# Changing a minibinder against a Nocardia 4'-phosphopantetheinyl transferase superfamily protein

Target sequence: MTSNQLAPRWRTAGNRLAVDGMGARRIHRAGIDLGDVERIGVTVRRRGDDLAQRVCTTAELAALDDPIAGLTALFSMKESVVKVLGGMPRGGRYADIEIGPAAEVRPIALRGEFARWADRNAVTIVAGYAEVAPRLLLSWALASTEDGAR

Starting binder: MDKYKEKFLKVFRRISSGGFTIEEILVQAYLDMSKRQRKSFKELIKVIFGEDAVKAVEKAAKER

Predicted complex (target, then binder):
């Protein structure tokens, strides 16, 4: 049973993006997360590569510049994507979410249950983050229905 | 303007362009956070918007 109590205002407010003469653009859902760089650093020191191996795709690992801050951003953005879905789907893995290359707004490639959810809802997902205090990242993800033009 | 405040607001302007008010976004984000995250988030809200905003978010979240 669908219990998307987190999104009702988000769906209603999304209709305000329709603009004159263009097709309606709707934000289906949004997710927000806080990434604590110091807490991730503690986890990495205690467990080595365990978190990165669980969270990252091969491409994401290869592209990491800062292994702690970068991992924090990736993990937080993926948590924001999970919040868009209302929780981790059964059988879902963080590696089923691939964050696109560094940019203010990053395309998200989805696999498995995440892809199925996006297909059922006819949405695409983008994500990003910003450092909003020392060592604290605010991440976001948005699912919208449109042509995918940026 | 403080660089952190501007970065925070830029995130919320992006979501707000989807038709949400800042208050709606703050309340929803707060509800989706763990207890540890909520403590940090409230401090961030206090620094950026003031104590009255923290109280408003807590009240709105409790009403849900």
């Amino acid at each position: 049973m669908t219990s998307n109590q987190l999104a009702p205002r988000w769906r209603t407010a999304g209709n305000r993006l329709a603009v004159d003469g263009m097709g309606a653009r709707r934000i289906h859902r949004a997710g927000i997360d806080l990434g604590d760089v110091e807490r991730i650093g503690v986890t990495v020191r205690r467990r080595g590569d365990d978190l990165a191996q669980r969270v990252c795709t091969t491409a994401e690992l290869a592209a990491l510049d800062d292994p702690i801050a970068g991992l924090t951003a990736l993990f937080s953005m993926k948590e924001s994507v999970v919040k868009v879905l209302g929780g981790m789907p059964r059988g879902g893995r963080y590696a089923d979410i691939e964050i696109g290359p560094a940019a203010e707004v990053r395309p998200i490639a989805l696999r498995g249950e995440f892809a199925r959810w996006a297909d059922r809802n006819a949405v695409t997902i983008v994500a990003g983050y910003a450092e909003v205090a020392p060592r604290l990242l605010l991440s976001w993800a948005l699912a919208s229905t449109e042509d995918g033009a940026r | 303007m403080d660089k952190y405040k501007e970065k925070f607001l830029k995130v919320f302007r992006r979501i707000s362009s989807g038709g949400f008010t800042i208050e709606e976004i703050l309340v929803q984000a707060y509800l989706d956070m763990s207890k540890r995250q909520r403590k940090s988030f409230k401090e961030l809200i206090k620094v950026i918007f003031g104590e009255d905003a923290v109280k408003a978010v807590e009240k709105a979240a409790k009403e849900r």

All structures and binding effects here are computed; none has been measured.

## Round 1: methionine 33 to phenylalanine

Q: Is methionine 33 to phenylalanine deleterious to binding?

A: No, it is predicted to be neutral. Binder Met33 packs against target Leu34, and the ring also reaches target Ile32 and Asp33. The binder shifts, adding contacts elsewhere but losing its Asp32 hydrogen bond to target Lys83, so gains and losses may cancel. The starting design remains the template, the best so far.

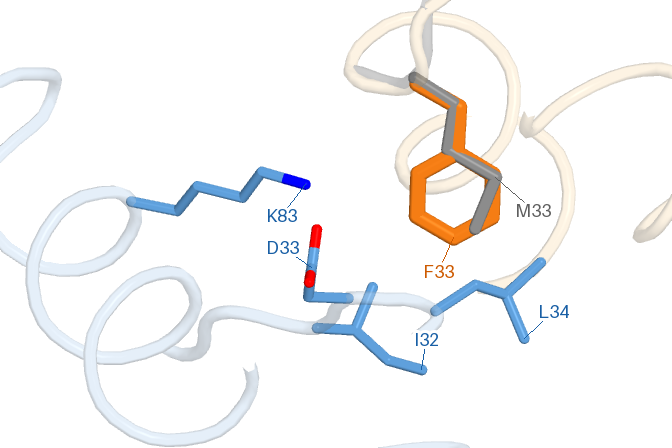
Methionine 33 to phenylalanine (old side chain gray, new orange), with target Ile32, Asp33, Leu34 and Lys83 in blue. Dashes in these pictures mark polar contacts in a single prediction; the text counts only contacts that most of the models share.

## Round 2: tyrosine 4 to tryptophan, isoleucine 25 to tyrosine

Q: Do these changes impair binding?

A: Yes, predicted binding is severely impaired. In the template, Tyr4 in the first helix lies against target Glu131 through Pro134, and Ile25 in the second meets target Trp10. The variant cannot be placed reliably. Either larger side chain might crowd its site, and neither is kept.

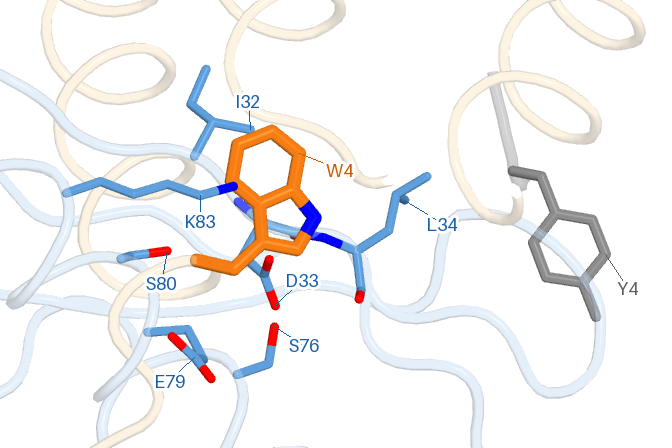
Tyrosine 4 to tryptophan, with target Ile32, Asp33, Leu34 and Lys83.

## Round 3: valine 11 to isoleucine

Q: How does valine 11 to isoleucine alter recognition of the target?

A: Predicted recognition improves. Both side chains pack from the first helix against target Leu138 and Trp140, and binder Lys7 now meets target Ala130. Isoleucine's extra carbon probably fills this hydrophobic patch more snugly. Ile11 enters the template.

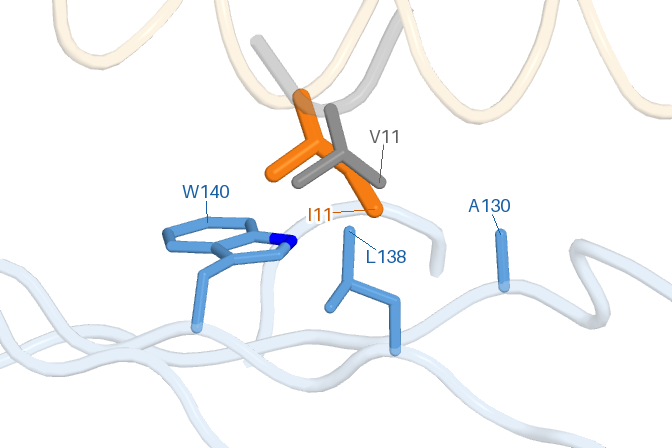
Valine 11 to isoleucine, with target Ala130, Leu138 and Trp140.

## Round 4: phenylalanine 8 to tryptophan, isoleucine 11 to serine

Q: Should we expect this pair to leave binding intact?

A: Expect a large turn for the worse, with no dependable binding arrangement. Template Phe8 covers target Val132 and Leu138, beside Ile11. Tryptophan may be too bulky, or serine too small and polar for this greasy surface. Both are discarded.

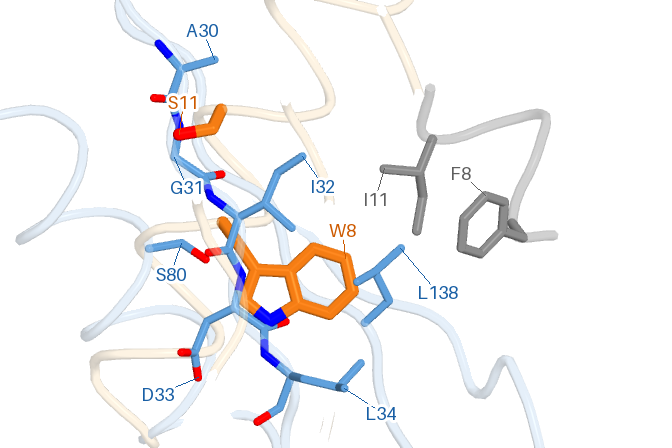
Phenylalanine 8 to tryptophan and isoleucine 11 to serine, with target Ile32, Leu34 and Leu138.

## Round 5: lysine 7 to tyrosine, serine 16 to tyrosine

Q: Are these first-helix changes deleterious to binding?

A: Yes, strongly so in the prediction. Tyr7 meets target Ala130 as lysine does, and position 16 has no lasting contact either way. However, the binder shifts, its Phe12 leaving target Ile32 and Leu138 and its Gln28 leaving target Trp10. That lost packing may outweigh a new contact between binder Ile25 and target Ile32. The template stands.

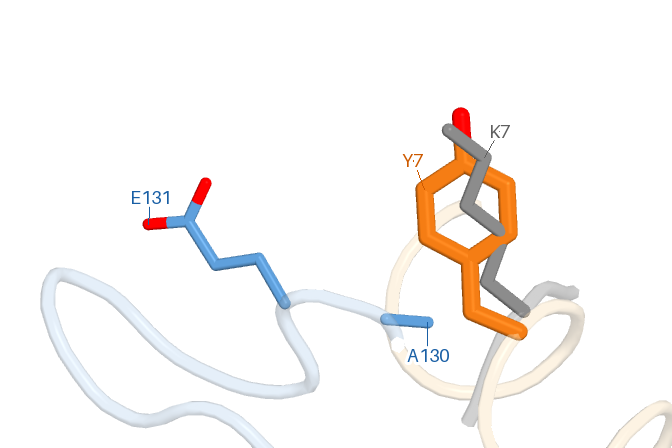
Lysine 7 to tyrosine, with target Ala130 and Glu131.

## Round 6: phenylalanine 20 to tyrosine, aspartate 32 to leucine

Q: Does this pair impair binding?

A: Yes, computed binding suffers badly, and the binder's placement becomes uncertain. In the template, loop residue Phe20 rests on target Trp10, while Asp32 hydrogen-bonds through backbone to target Lys83. Burying a hydroxyl or removing an acid near that lysine could each be costly. Neither change stays.

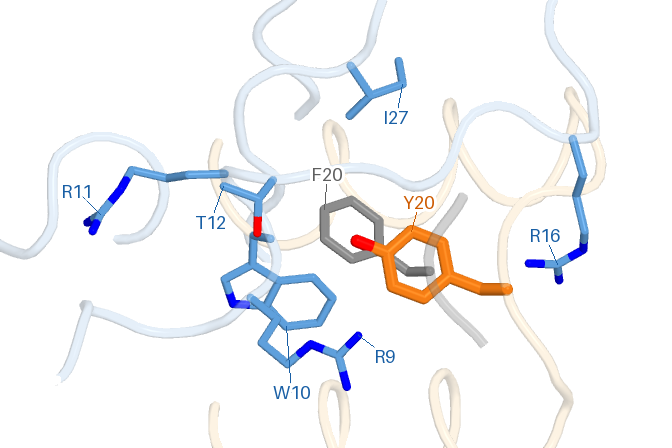
Phenylalanine 20 to tyrosine, with target Arg9, Trp10 and Ile27.

## Round 7: glutamate 24 to isoleucine, leucine 44 to phenylalanine

Q: How do these changes alter recognition?

A: Predicted recognition worsens sharply, and no trustworthy complex emerges. Template Glu24 only grazes target Trp10, whereas Leu44, in the third helix, packs against target Val132 and Leu136. A rigid ring may not fit there, though the pair leaves the cause unresolved. Both are dropped.

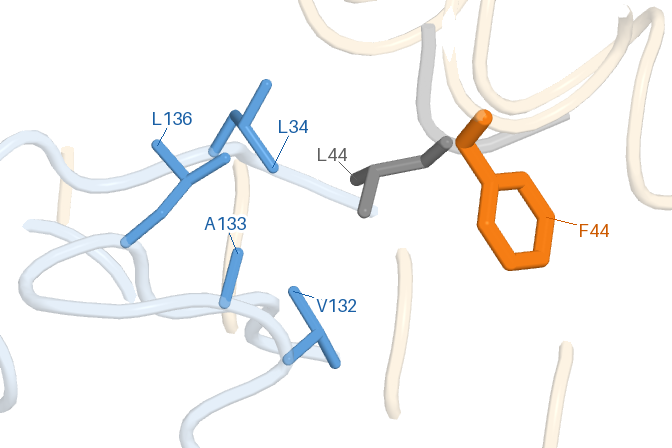
Leucine 44 to phenylalanine, with target Leu34, Val132 and Leu136.

## Round 8: arginine 14 to leucine

Q: Should we expect arginine 14 to leucine to leave binding intact?

A: Yes, expect it intact. Binder Arg14 forms a salt bridge with target Glu104 and packs against target Trp140 and Leu142. Leucine retains only Trp140. The bridge seems dispensable, perhaps because water competes for its charges. With no gain, Arg14 stays.

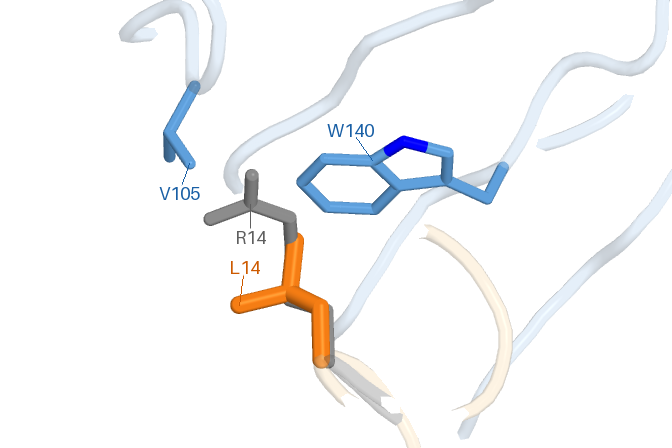
Arginine 14 to leucine, with target Val105 and Trp140.

## Round 9: tyrosine 4 to leucine

Q: Is tyrosine 4 to leucine deleterious to binding?

A: Yes, the predicted loss is large. Binder Tyr4 spans target Glu131, Val132, Ala133 and Pro134, while leucine reaches only the middle two. A broad, flat ring apparently covers this stretch in a way that a shorter, branched chain cannot. Tyr4 stays.

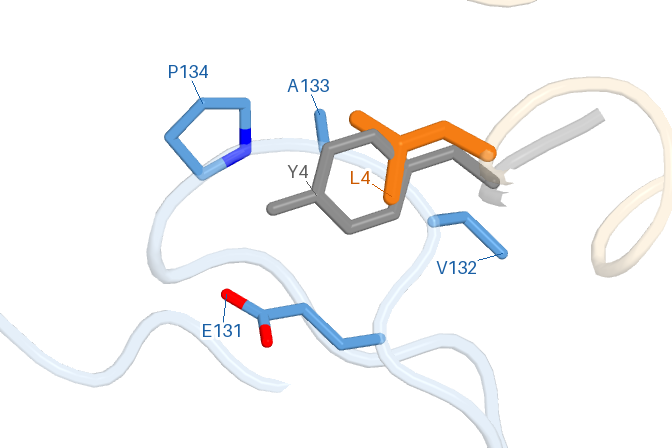
Tyrosine 4 to leucine, with target Glu131 through Pro134.

## Round 10: glutamate 24 to asparagine, arginine 36 to threonine

Q: Do these changes impair binding?

A: No, predicted binding is left intact. Binder position 24 trades a glancing contact with target Trp10 for one with Leu6. Binder Thr36 still packs against target Arg39, without arginine's like charge. Removing that apparent repulsion brings no net benefit in this pair, so the template stands.

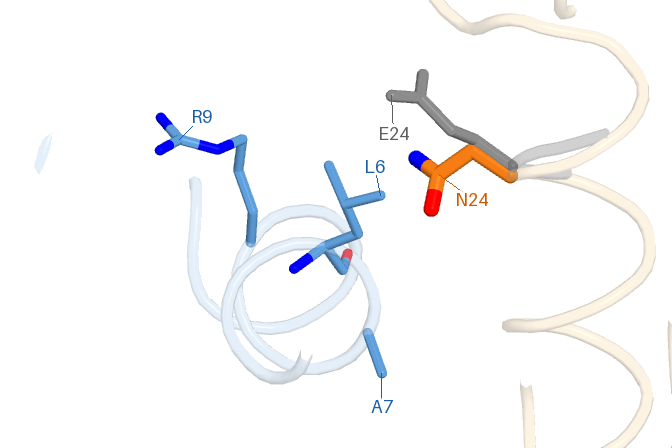
Glutamate 24 to asparagine, with target Leu6, Ala7 and Arg9.

## Round 11: serine 40 to glutamine, arginine 64 to leucine

Q: How do these changes alter recognition?

A: Recognition is predicted to improve. Ser40, in the binder's third helix, just brushes target Leu34 and Leu136. The longer glutamine hydrogen-bonds to target Asp36 as the binder shifts. Terminal position 64 has no consistent contact before or after. The new bond is a plausible explanation, though untested alone. Both changes enter the template.

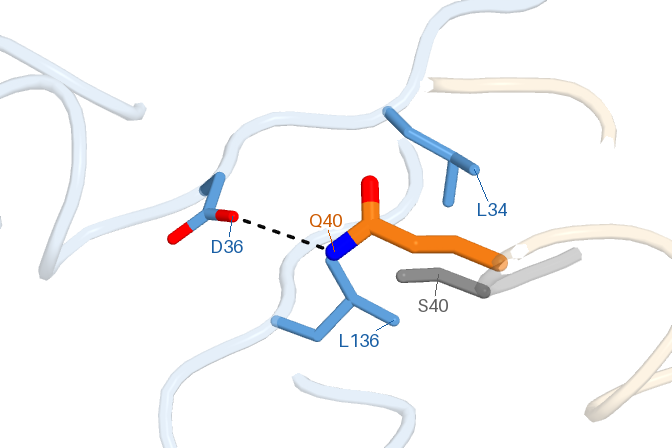
Serine 40 to glutamine, with target Leu34, Asp36 and Leu136.

## Round 12: tyrosine 4 to valine, lysine 7 to glutamate

Q: Should we expect this pair to leave binding intact?

A: Expect it to become much worse. Binder Val4 keeps only target Val132 from tyrosine's footprint, echoing round 9. Glu7 still meets target Ala130, but the binder moves and its Lys10 loses a salt bridge to target Glu104. The smaller side chain and the reversed charge may both contribute. Neither is kept.

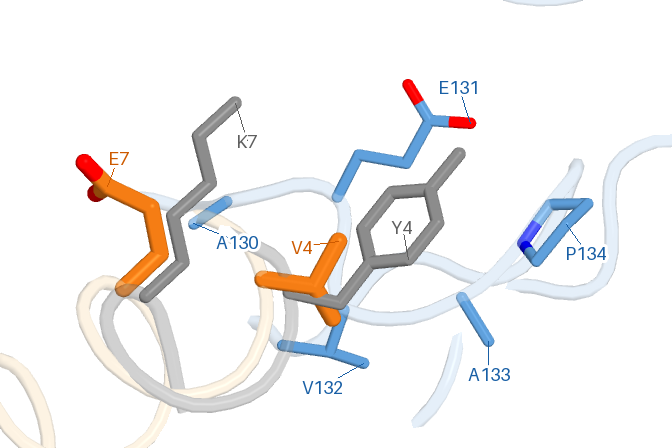
Tyrosine 4 to valine and lysine 7 to glutamate, with target Ala130 through Pro134.

## Round 13: glutamine 28 to arginine

Q: Is glutamine 28 to arginine deleterious to binding?

A: No, the computed effect is neutral. Gln28 packs from the second helix against target Trp10, while arginine finds no regular partner in a shifted complex. That contact appears to matter little here. The template keeps Gln28.

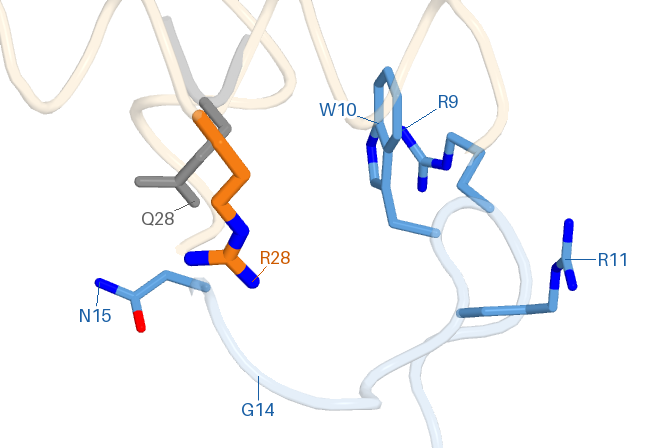
Glutamine 28 to arginine, with target Arg9, Trp10 and Arg11.

## Round 14: alanine 60 to valine

Q: Does alanine 60 to valine impair binding?

A: No, modelled binding holds, although the binder shifts. Neither side chain at this fourth-helix position consistently touches the target, so the extra bulk probably has nothing to grip. Ala60 stays.

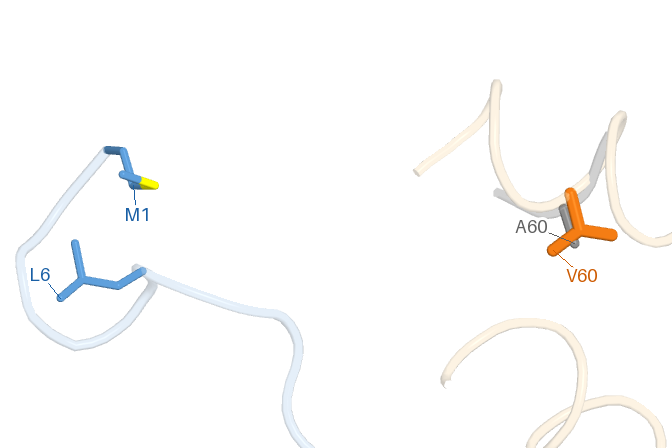
Alanine 60 to valine, with target Met1 and Leu6.

## Round 15: phenylalanine 20 to leucine, isoleucine 25 to leucine

Q: How do these changes alter recognition?

A: Predicted recognition is essentially unchanged. Both leucines keep their predecessors' contact with target Trp10. As the binder shifts, its Leu20 adds target Arg9 and its Gln28 adds target Pro8. Trp10 seems to accept more than one hydrophobic shape. The template stands.

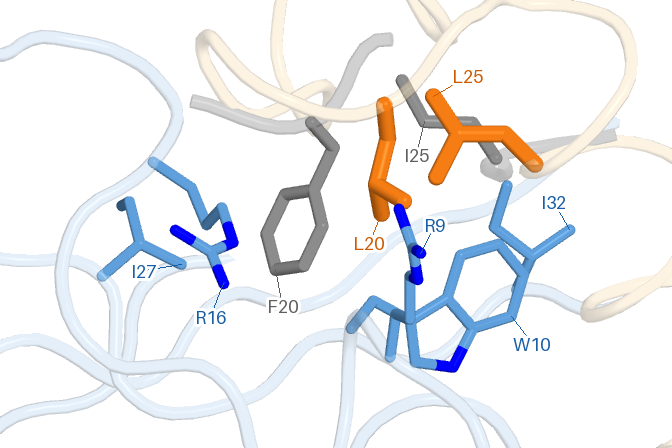
Phenylalanine 20 and isoleucine 25 to leucine, with target Arg9, Trp10 and Ile32.

## Round 16: methionine 33 to aspartate

Q: Should we expect methionine 33 to aspartate to leave binding intact?

A: Expect a steep decline. The new aspartate gains a salt bridge to target Lys83, but gives up packing on target Leu34 and sits near the negative target Asp33. The binder shifts: its Phe41 gains target Ile32 while its Ile15 loses it, and its Asp32 and Gln37 lose hydrogen bonds to target Lys83 and Asp33. Since phenylalanine is tolerated here, charge is the likely problem. Met33 stays.

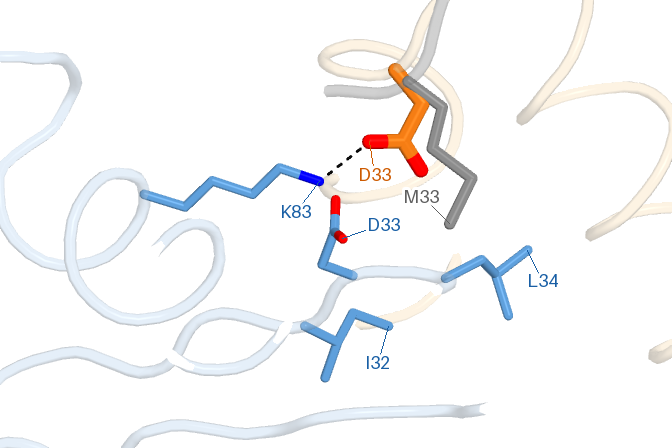
Methionine 33 to aspartate, with target Ile32, Asp33, Leu34 and Lys83.

## Round 17: isoleucine 25 to phenylalanine, leucine 44 to valine

Q: Is this pair deleterious to binding?

A: No, it is predicted to be advantageous. Binder Phe25 keeps target Trp10 and adds Ile32, while binder Val44 retains target Val132. The binder settles differently, its Ile15 gaining target Trp10 and Trp140, its Phe12 leaving Ile32 and Leu138, and its Phe41 leaving Leu34. Tighter packing around Trp10 may explain the gain, but neither change is tested alone. Both are kept.

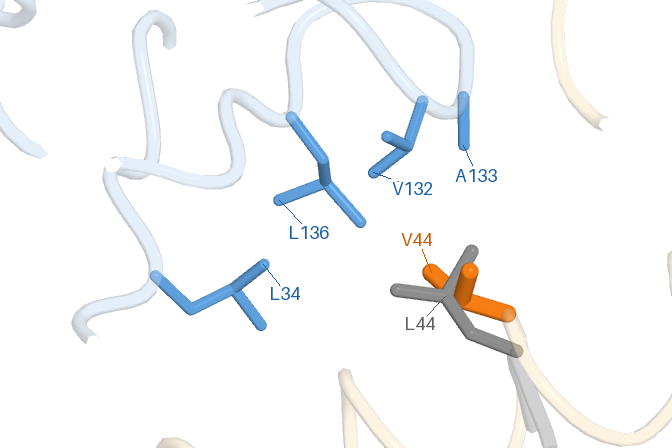
Leucine 44 to valine, with target Leu34, Val132 and Leu136.

## What this target wants

The best design combines Ile11, Phe25, Gln40, Val44 and Leu64. It is confidently modelled and predicted to bind far better than the start.

Final binder: MDKYKEKFLKIFRRISSGGFTIEEFLVQAYLDMSKRQRKQFKEVIKVIFGEDAVKAVEKAAKEL

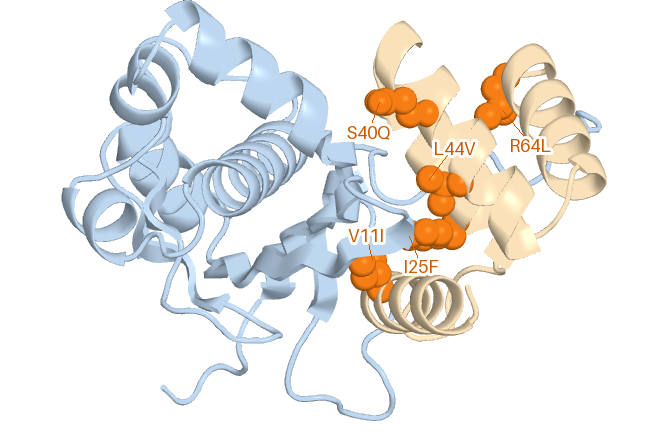
The final complex, with the target pale blue, the binder pale orange and changed side chains as orange spheres.

The predictions favor a hydrophobic face on the binder's first helix: Tyr4 across target Glu131 through Pro134, Phe8 against Val132 and Leu138, Ile11 against Leu138 and Trp140, and Ile15 between Trp10, Ile32, Trp140 and Leu142. They also favor nonpolar side chains at binder positions 20 and 25 around target Trp10, at 33 against Leu34, and an aliphatic one at 44 against Val132.

Among polar contacts, the favored design has binder Gln37 and Gln40 hydrogen-bonding to target Asp33 and Asp36, and binder Asp32 beside target Lys83. Binder positions 14, 28 and 60 appear more forgiving.

The predictions argue most clearly against shrinking binder Tyr4 or placing an acid at binder position 33. Tryptophan at 4 or 8, tyrosine at 7, 16, 20 or 25, serine at 11 and phenylalanine at 44 also deserve caution, though each fares badly only as part of a pair.